# Nanobody substitutions against a putative xylanase/chitin deacetylase

Target, a putative xylanase/chitin deacetylase from Bacteroidota: MRNYLIKSPWWLRAIYPNLTWEIPAMDKVVYLTFDDGPTPEITNWVIEQLAKHQALGTFFLIGKNVADNPSVYQQLKDAGHSIGNHTSNHLNGWKHTTKDYLENVKACQDLLADTKLFRPPYGRIKKSQAKALKQDYNIIMWDILSGDFDTSIDGERCYQNVVKHIQPGSIIVFHDSVKAWPRLQIALPKTLEYLKEKGFRMEAL

Starting nanobody: QVQLVESGGGLVQPGRSLRLSCAASGYTISSRIAAWYRQAPGKQRELVASIMLKGSTNYADSVKGRFTISRDNGKNTVYLQMNSLKPEDTAVYYCNVYSDDYWGQGTQVTVSS

This is the structural model for those sequences.
Amino acid sequence: MRNYLIKSPWWLRAIYPNLTWEIPAMDKVVYLTFDDGPTPEITNWVIEQLAKHQALGTFFLIGKNVADNPSVYQQLKDAGHSIGNHTSNHLNGWKHTTKDYLENVKACQDLLADTKLFRPPYGRIKKSQAKALKQDYNIIMWDILSGDFDTSIDGERCYQNVVKHIQPGSIIVFHDSVKAWPRLQIALPKTLEYLKEKGFRMEAL
Amino acid sequence: QVQLVESGGGLVQPGRSLRLSCAASGYTISSRIAAWYRQAPGKQRELVASIMLKGSTNYADSVKGRFTISRDNGKNTVYLQMNSLKPEDTAVYYCNVYSDDYWGQGTQVTVSS
């Protein structure tokens, strides 16, 4: 059994009804999101791919990576993409106290421009953590997970995971990370071309 | 407890304008992804307009060009400016801060000749 779901099912949303899984929309619009950056070379390449298709994205950044790569972070901002908080050290919320989790989120926030977007690493957050964070953040989950982090599948499979489930308002997850690169480099350009062909706008959150 | 309060509805003649307001108690609405929905009698609730954190907006085709969603951070309020109202716009209007938990109570808009 794979340990992740491609399409977020109704029962998962029912457990976390106060989190954002998709954006209701009448128009053909989707929200491409990228977790775990900024990553030198890879994040720069993603910025170029999005620009090539007149698309904007949302990047959920790890605070440690922001501290290590401030110029790439600045390039994300200059390109007009949205920035979200992804904790400073990519913490699994189920394995940390609420106090420690919130301190790590704050450490990341201190490195970022004023953002109101947060995504829990692994999608794992305790209800107490979510209650505290929703005071100041839109907690962003997803509709579609590409699986680009999964070394057991190829980029074509990641592309198919995405396009088979796209709807107006979908929030779609990729990772601009070293681990995801072998699949991302194939899946992202194909997804962008598919979305353009189908008349979708690709906007930031 | 978080509440959303819609106001500004009323009875108006076709072609006139109304401005709806959505105010929140218990949290900051101006930092949220927000939307307006409407529900006519016997119909399902439908999205009318939405506004993202960076100000990008989406509109239903039936209201595009006539309605404008906006945000005032200083007043913790989201607005829907409704111009050139038509009888088909008659509905209860609800705001939502993009969470299933936070629906307003609604405000009635009635457009009749």

The site lay mostly on target loops, taking in residues from Asn18 to Tyr31, Lys116 and Leu117, Lys134 to Ile140, and Arg201 to Leu205. All structures and binding outcomes here were computed, not measured. The starting nanobody, which had no reliable pose, served as the first lead.

## Asn58Trp/Asp101His

Predicted affinity following Asn58Trp/Asp101His turned out lower. Neither the starting design nor this variant, altered in CDR2 and CDR3, could be placed reliably, so contacts offered no explanation.

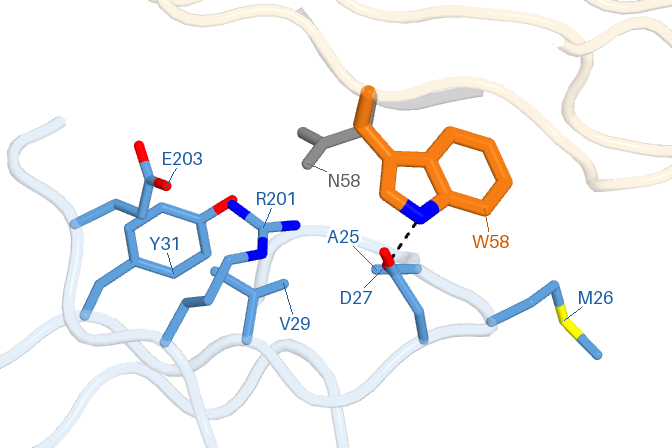
Asn58Trp near target Ala25, Asp27 and Arg201, with the old side chain gray, the new one orange and target residues blue. Dashes in these pictures mark polar contacts in a single prediction; some don't hold up in repeat predictions, and the text doesn't count them.

## Arg32Asn

With the starting design as the baseline, Arg32Asn lowered predicted affinity. The substitution removed a positive charge from CDR1, but the pose remained uncertain and the cause unknown.

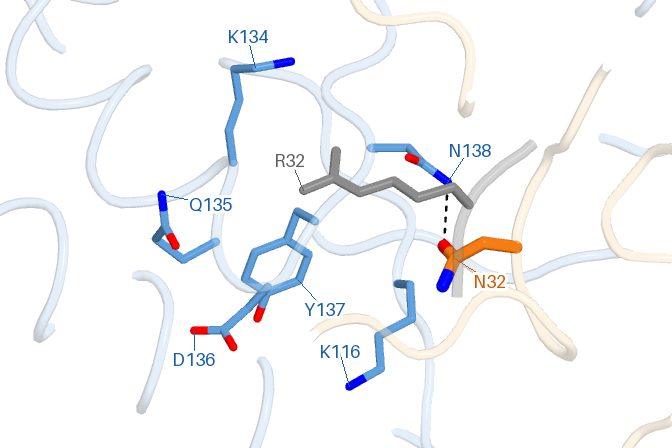
Arg32Asn near target Lys134, Gln135 and Tyr137.

## Asn58Thr

The modelled interface for Asn58Thr was far better than that of the starting design. A well-defined pose appeared, with CDR2 Thr58 resting against target Ala25. Threonine's methyl group may suit this small nonpolar neighbour better than asparagine's amide. This variant became the current lead.

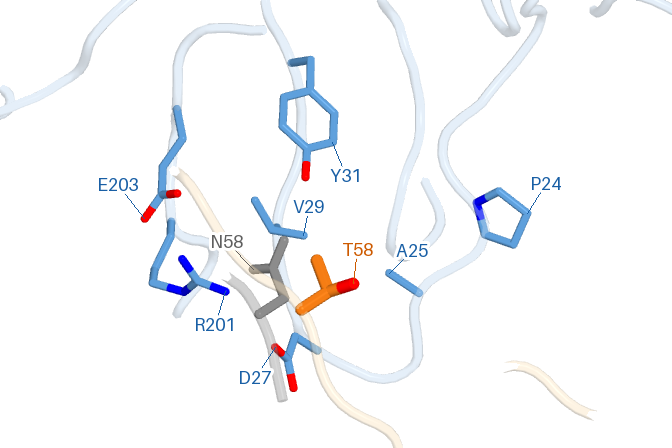
Asn58Thr near target Pro24, Ala25 and Asp27.

## Asp100His

For Asp100His, the predicted outcome was essentially no change in affinity. CDR3 Asp100 had only grazed target Asn18 and Lys134, and histidine grazed just the former, suggesting little was at stake. The current lead stayed.

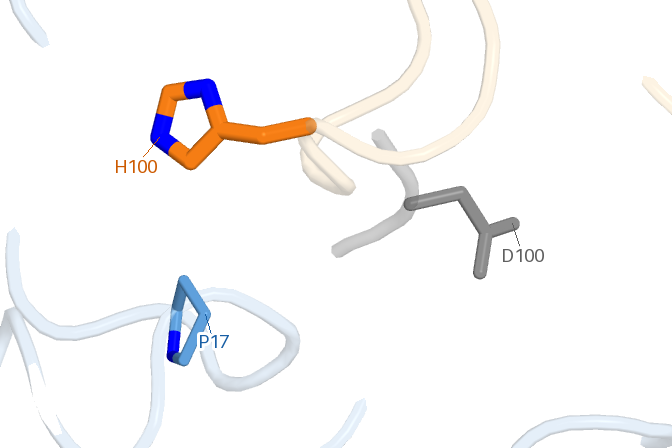
Asp100His near target Pro17, with the old binder laid onto the new pose.

## Leu53Ser/Ser99Leu

Computed affinity following Leu53Ser/Ser99Leu turned out far lower, and the pose became uncertain. CDR2 Leu53 had lain against target Lys116 and Leu117, while CDR3 Ser99 had skimmed a largely polar patch including target Asn18, Thr20 and Asn138. Lost hydrophobic packing, added bulk beside that patch, or both could have been responsible.

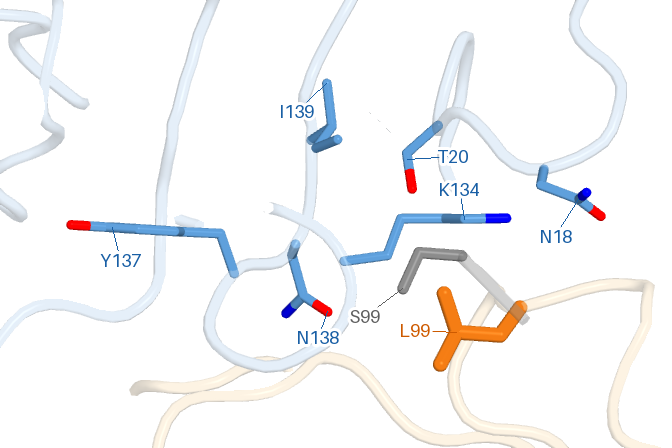
Ser99Leu near target Asn18, Thr20 and Asn138.

## Ser31Gln/Ser99Leu

Against the current lead, Ser31Gln/Ser99Leu lowered predicted affinity. CDR1 Gln31 still met target Lys116 but lacked the hydrogen bond that the Ser31 backbone had made to target Asn138. Leu99 settled against target Thr20, while Leu53 lost its packing with target Lys116. The new contact apparently did not offset the losses.

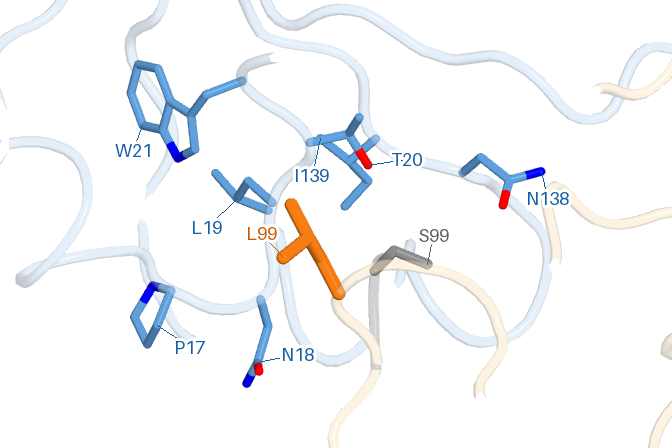
Ser99Leu near target Asn18, Thr20 and Trp21.

## Ser99Leu/Asp100Leu

The modelled interface for Ser99Leu/Asp100Leu was far worse than that of the current lead. Leu99 only brushed target Asn18 and Thr20, and Leu100 found no consistent partner, so CDR3 gained hydrophobic surface with little to cover it. Every variant containing Ser99Leu had fared poorly, although none tested it alone.

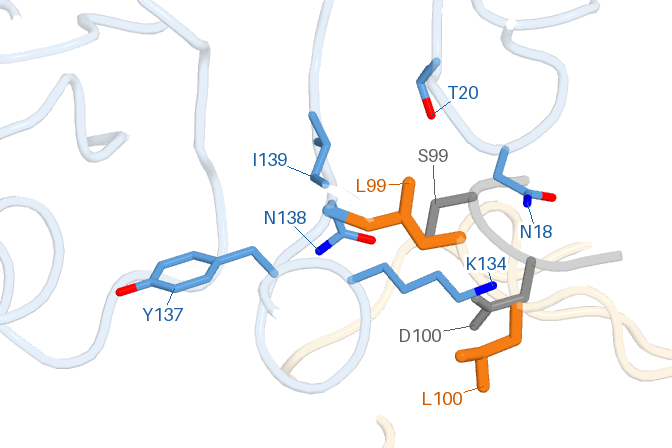
Ser99Leu/Asp100Leu near target Asn18, Thr20 and Lys134.

## Leu53Trp/Tyr98Phe/Asp100Tyr

For Leu53Trp/Tyr98Phe/Asp100Tyr, the prediction was a large loss of affinity, with no dependable pose. Tryptophan may have been too large for leucine's place beside target Lys116 and Leu117, but its effect could not be separated from the CDR3 substitutions. The current lead still carried only Asn58Thr.

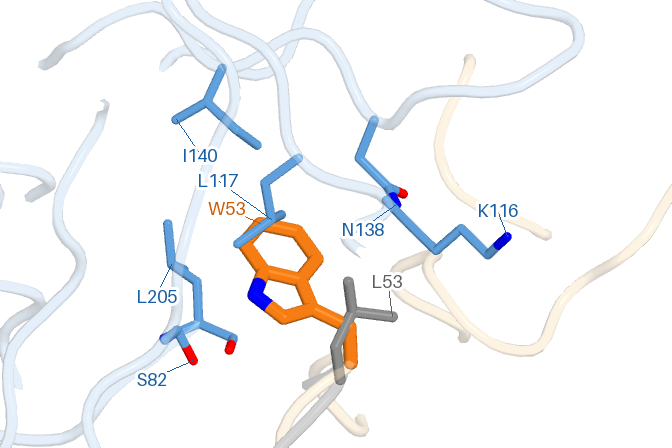
Leu53Trp near target Lys116 and Leu117, with the variant laid onto the earlier design's pose.

## Ser31Asp/Arg32Phe/Lys54Ser

Predicted affinity following Ser31Asp/Arg32Phe/Lys54Ser turned out higher. Asp31 kept serine's contacts and added a salt bridge to target Lys116. Arg32 had hydrogen-bonded to the backbone of target Lys134, Gln135 and Tyr137, whereas Phe32 lay against target Asp136, Tyr137 and Asn138.

In CDR2, Ser54 gave up lysine's contact with target Ser82, gained a hydrogen bond to the backbone of target Ala204 and kept the backbone pairing with target Leu205. Charge matching, aromatic packing and the new hydrogen bond could each have helped. All three substitutions were carried forward.

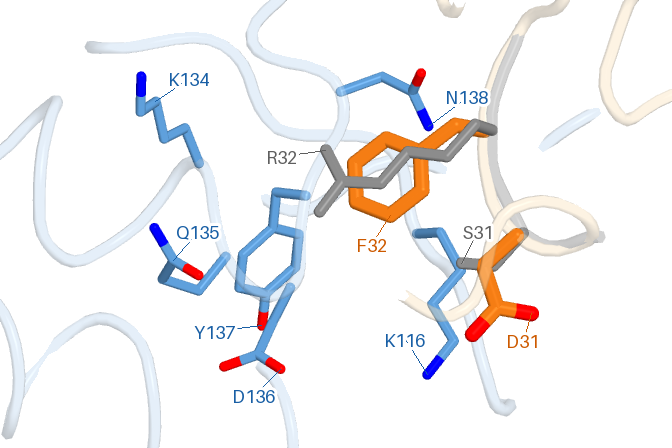
Ser31Asp/Arg32Phe near target Lys116, Asp136, Tyr137 and Asn138.

## Tyr98Leu/Asp100His

With the current lead as the baseline, Tyr98Leu/Asp100His raised predicted affinity. CDR3 Leu98 stayed against target Pro24 but lost tyrosine's packing with target Thr20 and its hydrogen bond to the backbone of target Glu22. Asp100 had by now formed a salt bridge with target Lys134, whereas His100 only brushed that residue and target Asn18. These lost contacts did not explain the gain. Both substitutions joined the current lead.

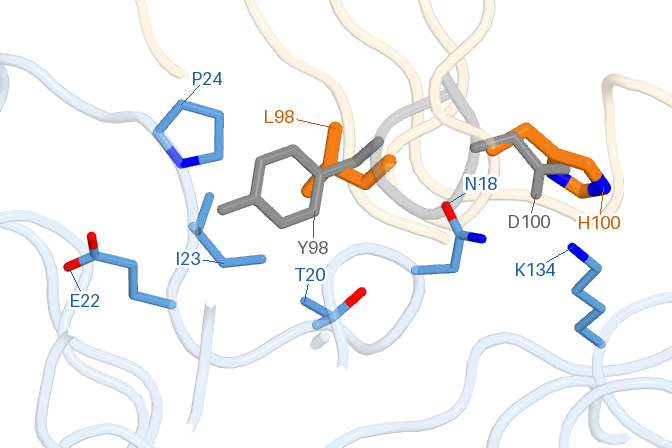
Tyr98Leu/Asp100His near target Asn18, Glu22, Pro24 and Lys134.

## Ser56Met

The computed interface for Ser56Met was far worse than that of the current lead. Methionine reached target Tyr31 and still touched target Glu203, but lost serine's hydrogen bond to that carboxylate. Backbone hydrogen bonds from Thr57 to target Arg201 and from Tyr59 to target Asp27 also disappeared, as did Leu98's packing with target Pro24. The longer side chain probably pushed this stretch of CDR2 out of position.

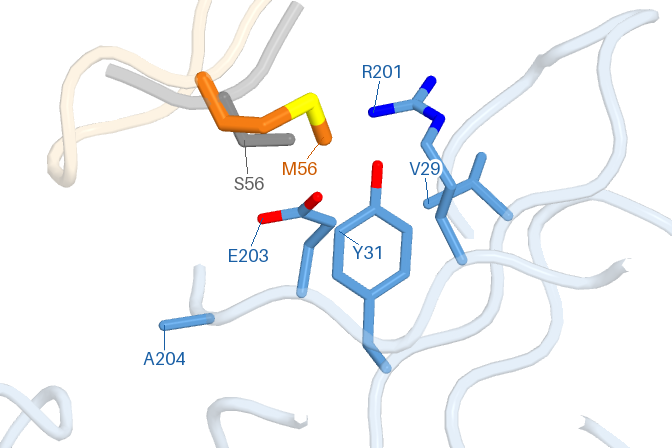
Ser56Met near target Tyr31, Arg201 and Glu203.

## Leu53Tyr/Thr57Ile/Tyr59Phe

For Leu53Tyr/Thr57Ile/Tyr59Phe, the predicted outcome was a large loss of affinity. Tyr53 retained leucine's partners, reached target Thr115 and hydrogen-bonded to the backbone of target Asp114. However, Ile57 and Phe59 lost the backbone hydrogen bonds to target Arg201 and Asp27, and framework Lys64 lost its salt bridge to target Asp27. Gains at one end of CDR2 seemed outweighed by loosening at the other.

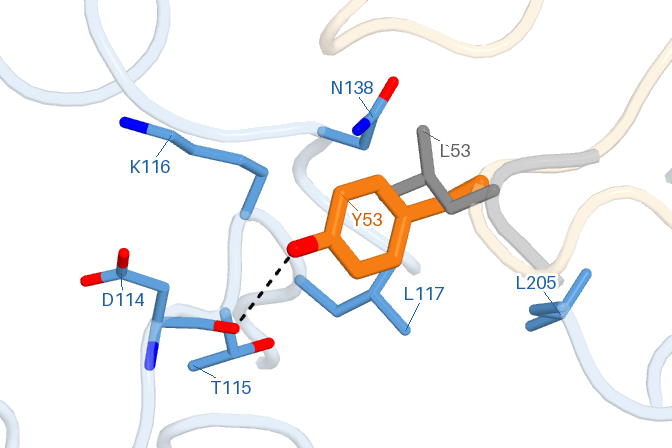
Leu53Tyr near target Asp114, Thr115, Lys116 and Leu117.

## Thr58Arg

Expected affinity following Thr58Arg turned out far lower. Arginine traded the contact with target Ala25 for a salt bridge to target Glu203, bringing its positive charge close to target Arg201. Packing was also lost between Ile33 and target Asn138, Met52 and target Leu205, and Leu53 and target Lys116. Repulsion and bulk plausibly cost more than the salt bridge returned.

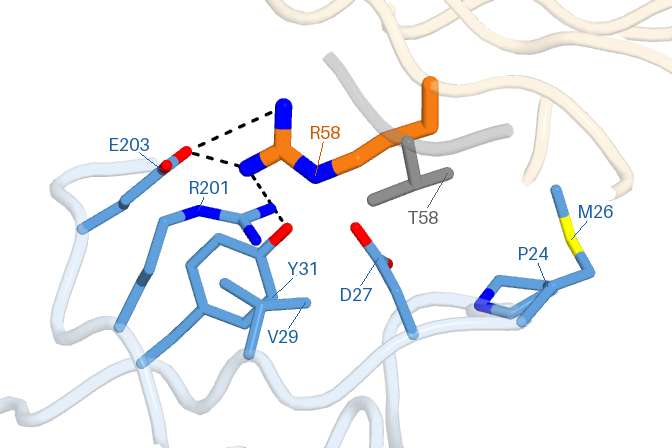
Thr58Arg near target Arg201 and Glu203.

## Met52Tyr

Relative to the current lead, Met52Tyr sharply lowered predicted affinity. CDR2 Met52 had nestled among target Ile23, Tyr31 and Leu205, whereas tyrosine met target Val29, Tyr31 and Glu203 in a shifted pose. Some new packing appeared elsewhere, but Asp31 lost its hold on target Lys116 and Asn138. The rigid ring probably could not fit where flexible methionine had.

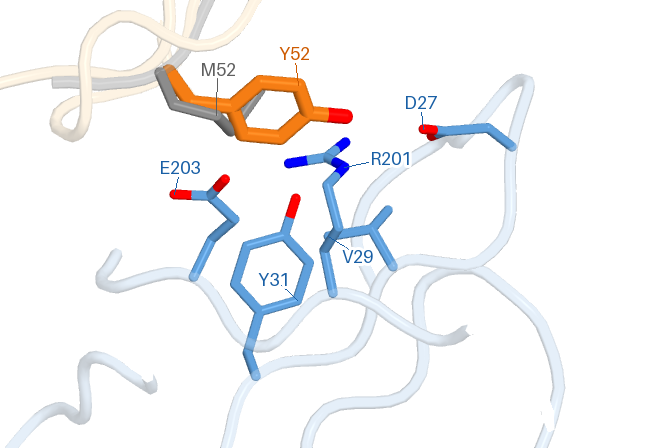
Met52Tyr near target Val29, Tyr31 and Glu203, with the old binder laid onto the new pose.

## Phe32Arg/Ser54Lys/Leu98Tyr

The modelled interface for Phe32Arg/Ser54Lys/Leu98Tyr, which restored three starting residues, was far worse than that of the current lead. Arg32 exchanged aromatic packing for its former hydrogen bonds, Lys54 lacked the hydrogen bonds to target Ala204 and Leu205, and Tyr98 lay against target Ile23 and Pro24. With Asp31 and His100 still present, this suggested that Phe32, Ser54 and Leu98 mattered as a group, though their shares remained unknown.

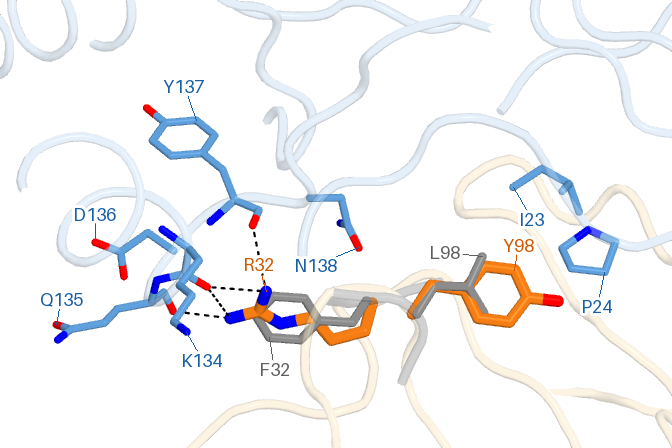
Phe32Arg/Leu98Tyr near target Ile23, Pro24, Lys134 and Tyr137.

## The resulting design

The best design came from the Tyr98Leu/Asp100His variant and carried Ser31Asp/Arg32Phe/Lys54Ser/Asn58Thr/Tyr98Leu/Asp100His. It had a confidently modelled interface and was predicted to bind far better than the start.

Final sequence: QVQLVESGGGLVQPGRSLRLSCAASGYTISDFIAAWYRQAPGKQRELVASIMLSGSTTYADSVKGRFTISRDNGKNTVYLQMNSLKPEDTAVYYCNVLSHDYWGQGTQVTVSS

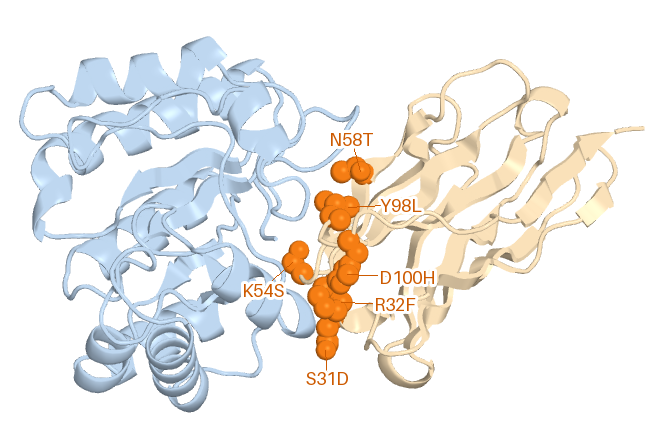
The final complex, with the target pale blue, the binder pale orange and side chains that differ from the start as orange spheres.

## What the target wants from a binder

The predictions favored an interface carried largely by CDR2. The clearest gain came from compact Thr58 against target Ala25. Flexible, hydrophobic Met52 suited target Ile23, Tyr31 and Leu205, and small, polar Ser56 suited target Glu203. Backbone hydrogen bonds from Thr57 and Tyr59 appeared worth preserving.

On the evidence of combined substitutions, the predictions also favored an acidic residue at binder position 31 beside target Lys116, an aromatic ring at 32, leucine at 53 and 98, and serine at 54. They disfavored the larger side chains tried at binder positions 52, 56 and 58, including a positive charge beside target Arg201, and every combination containing Leu99. A new local contact was generally not favored when it came at the expense of contacts elsewhere in the interface.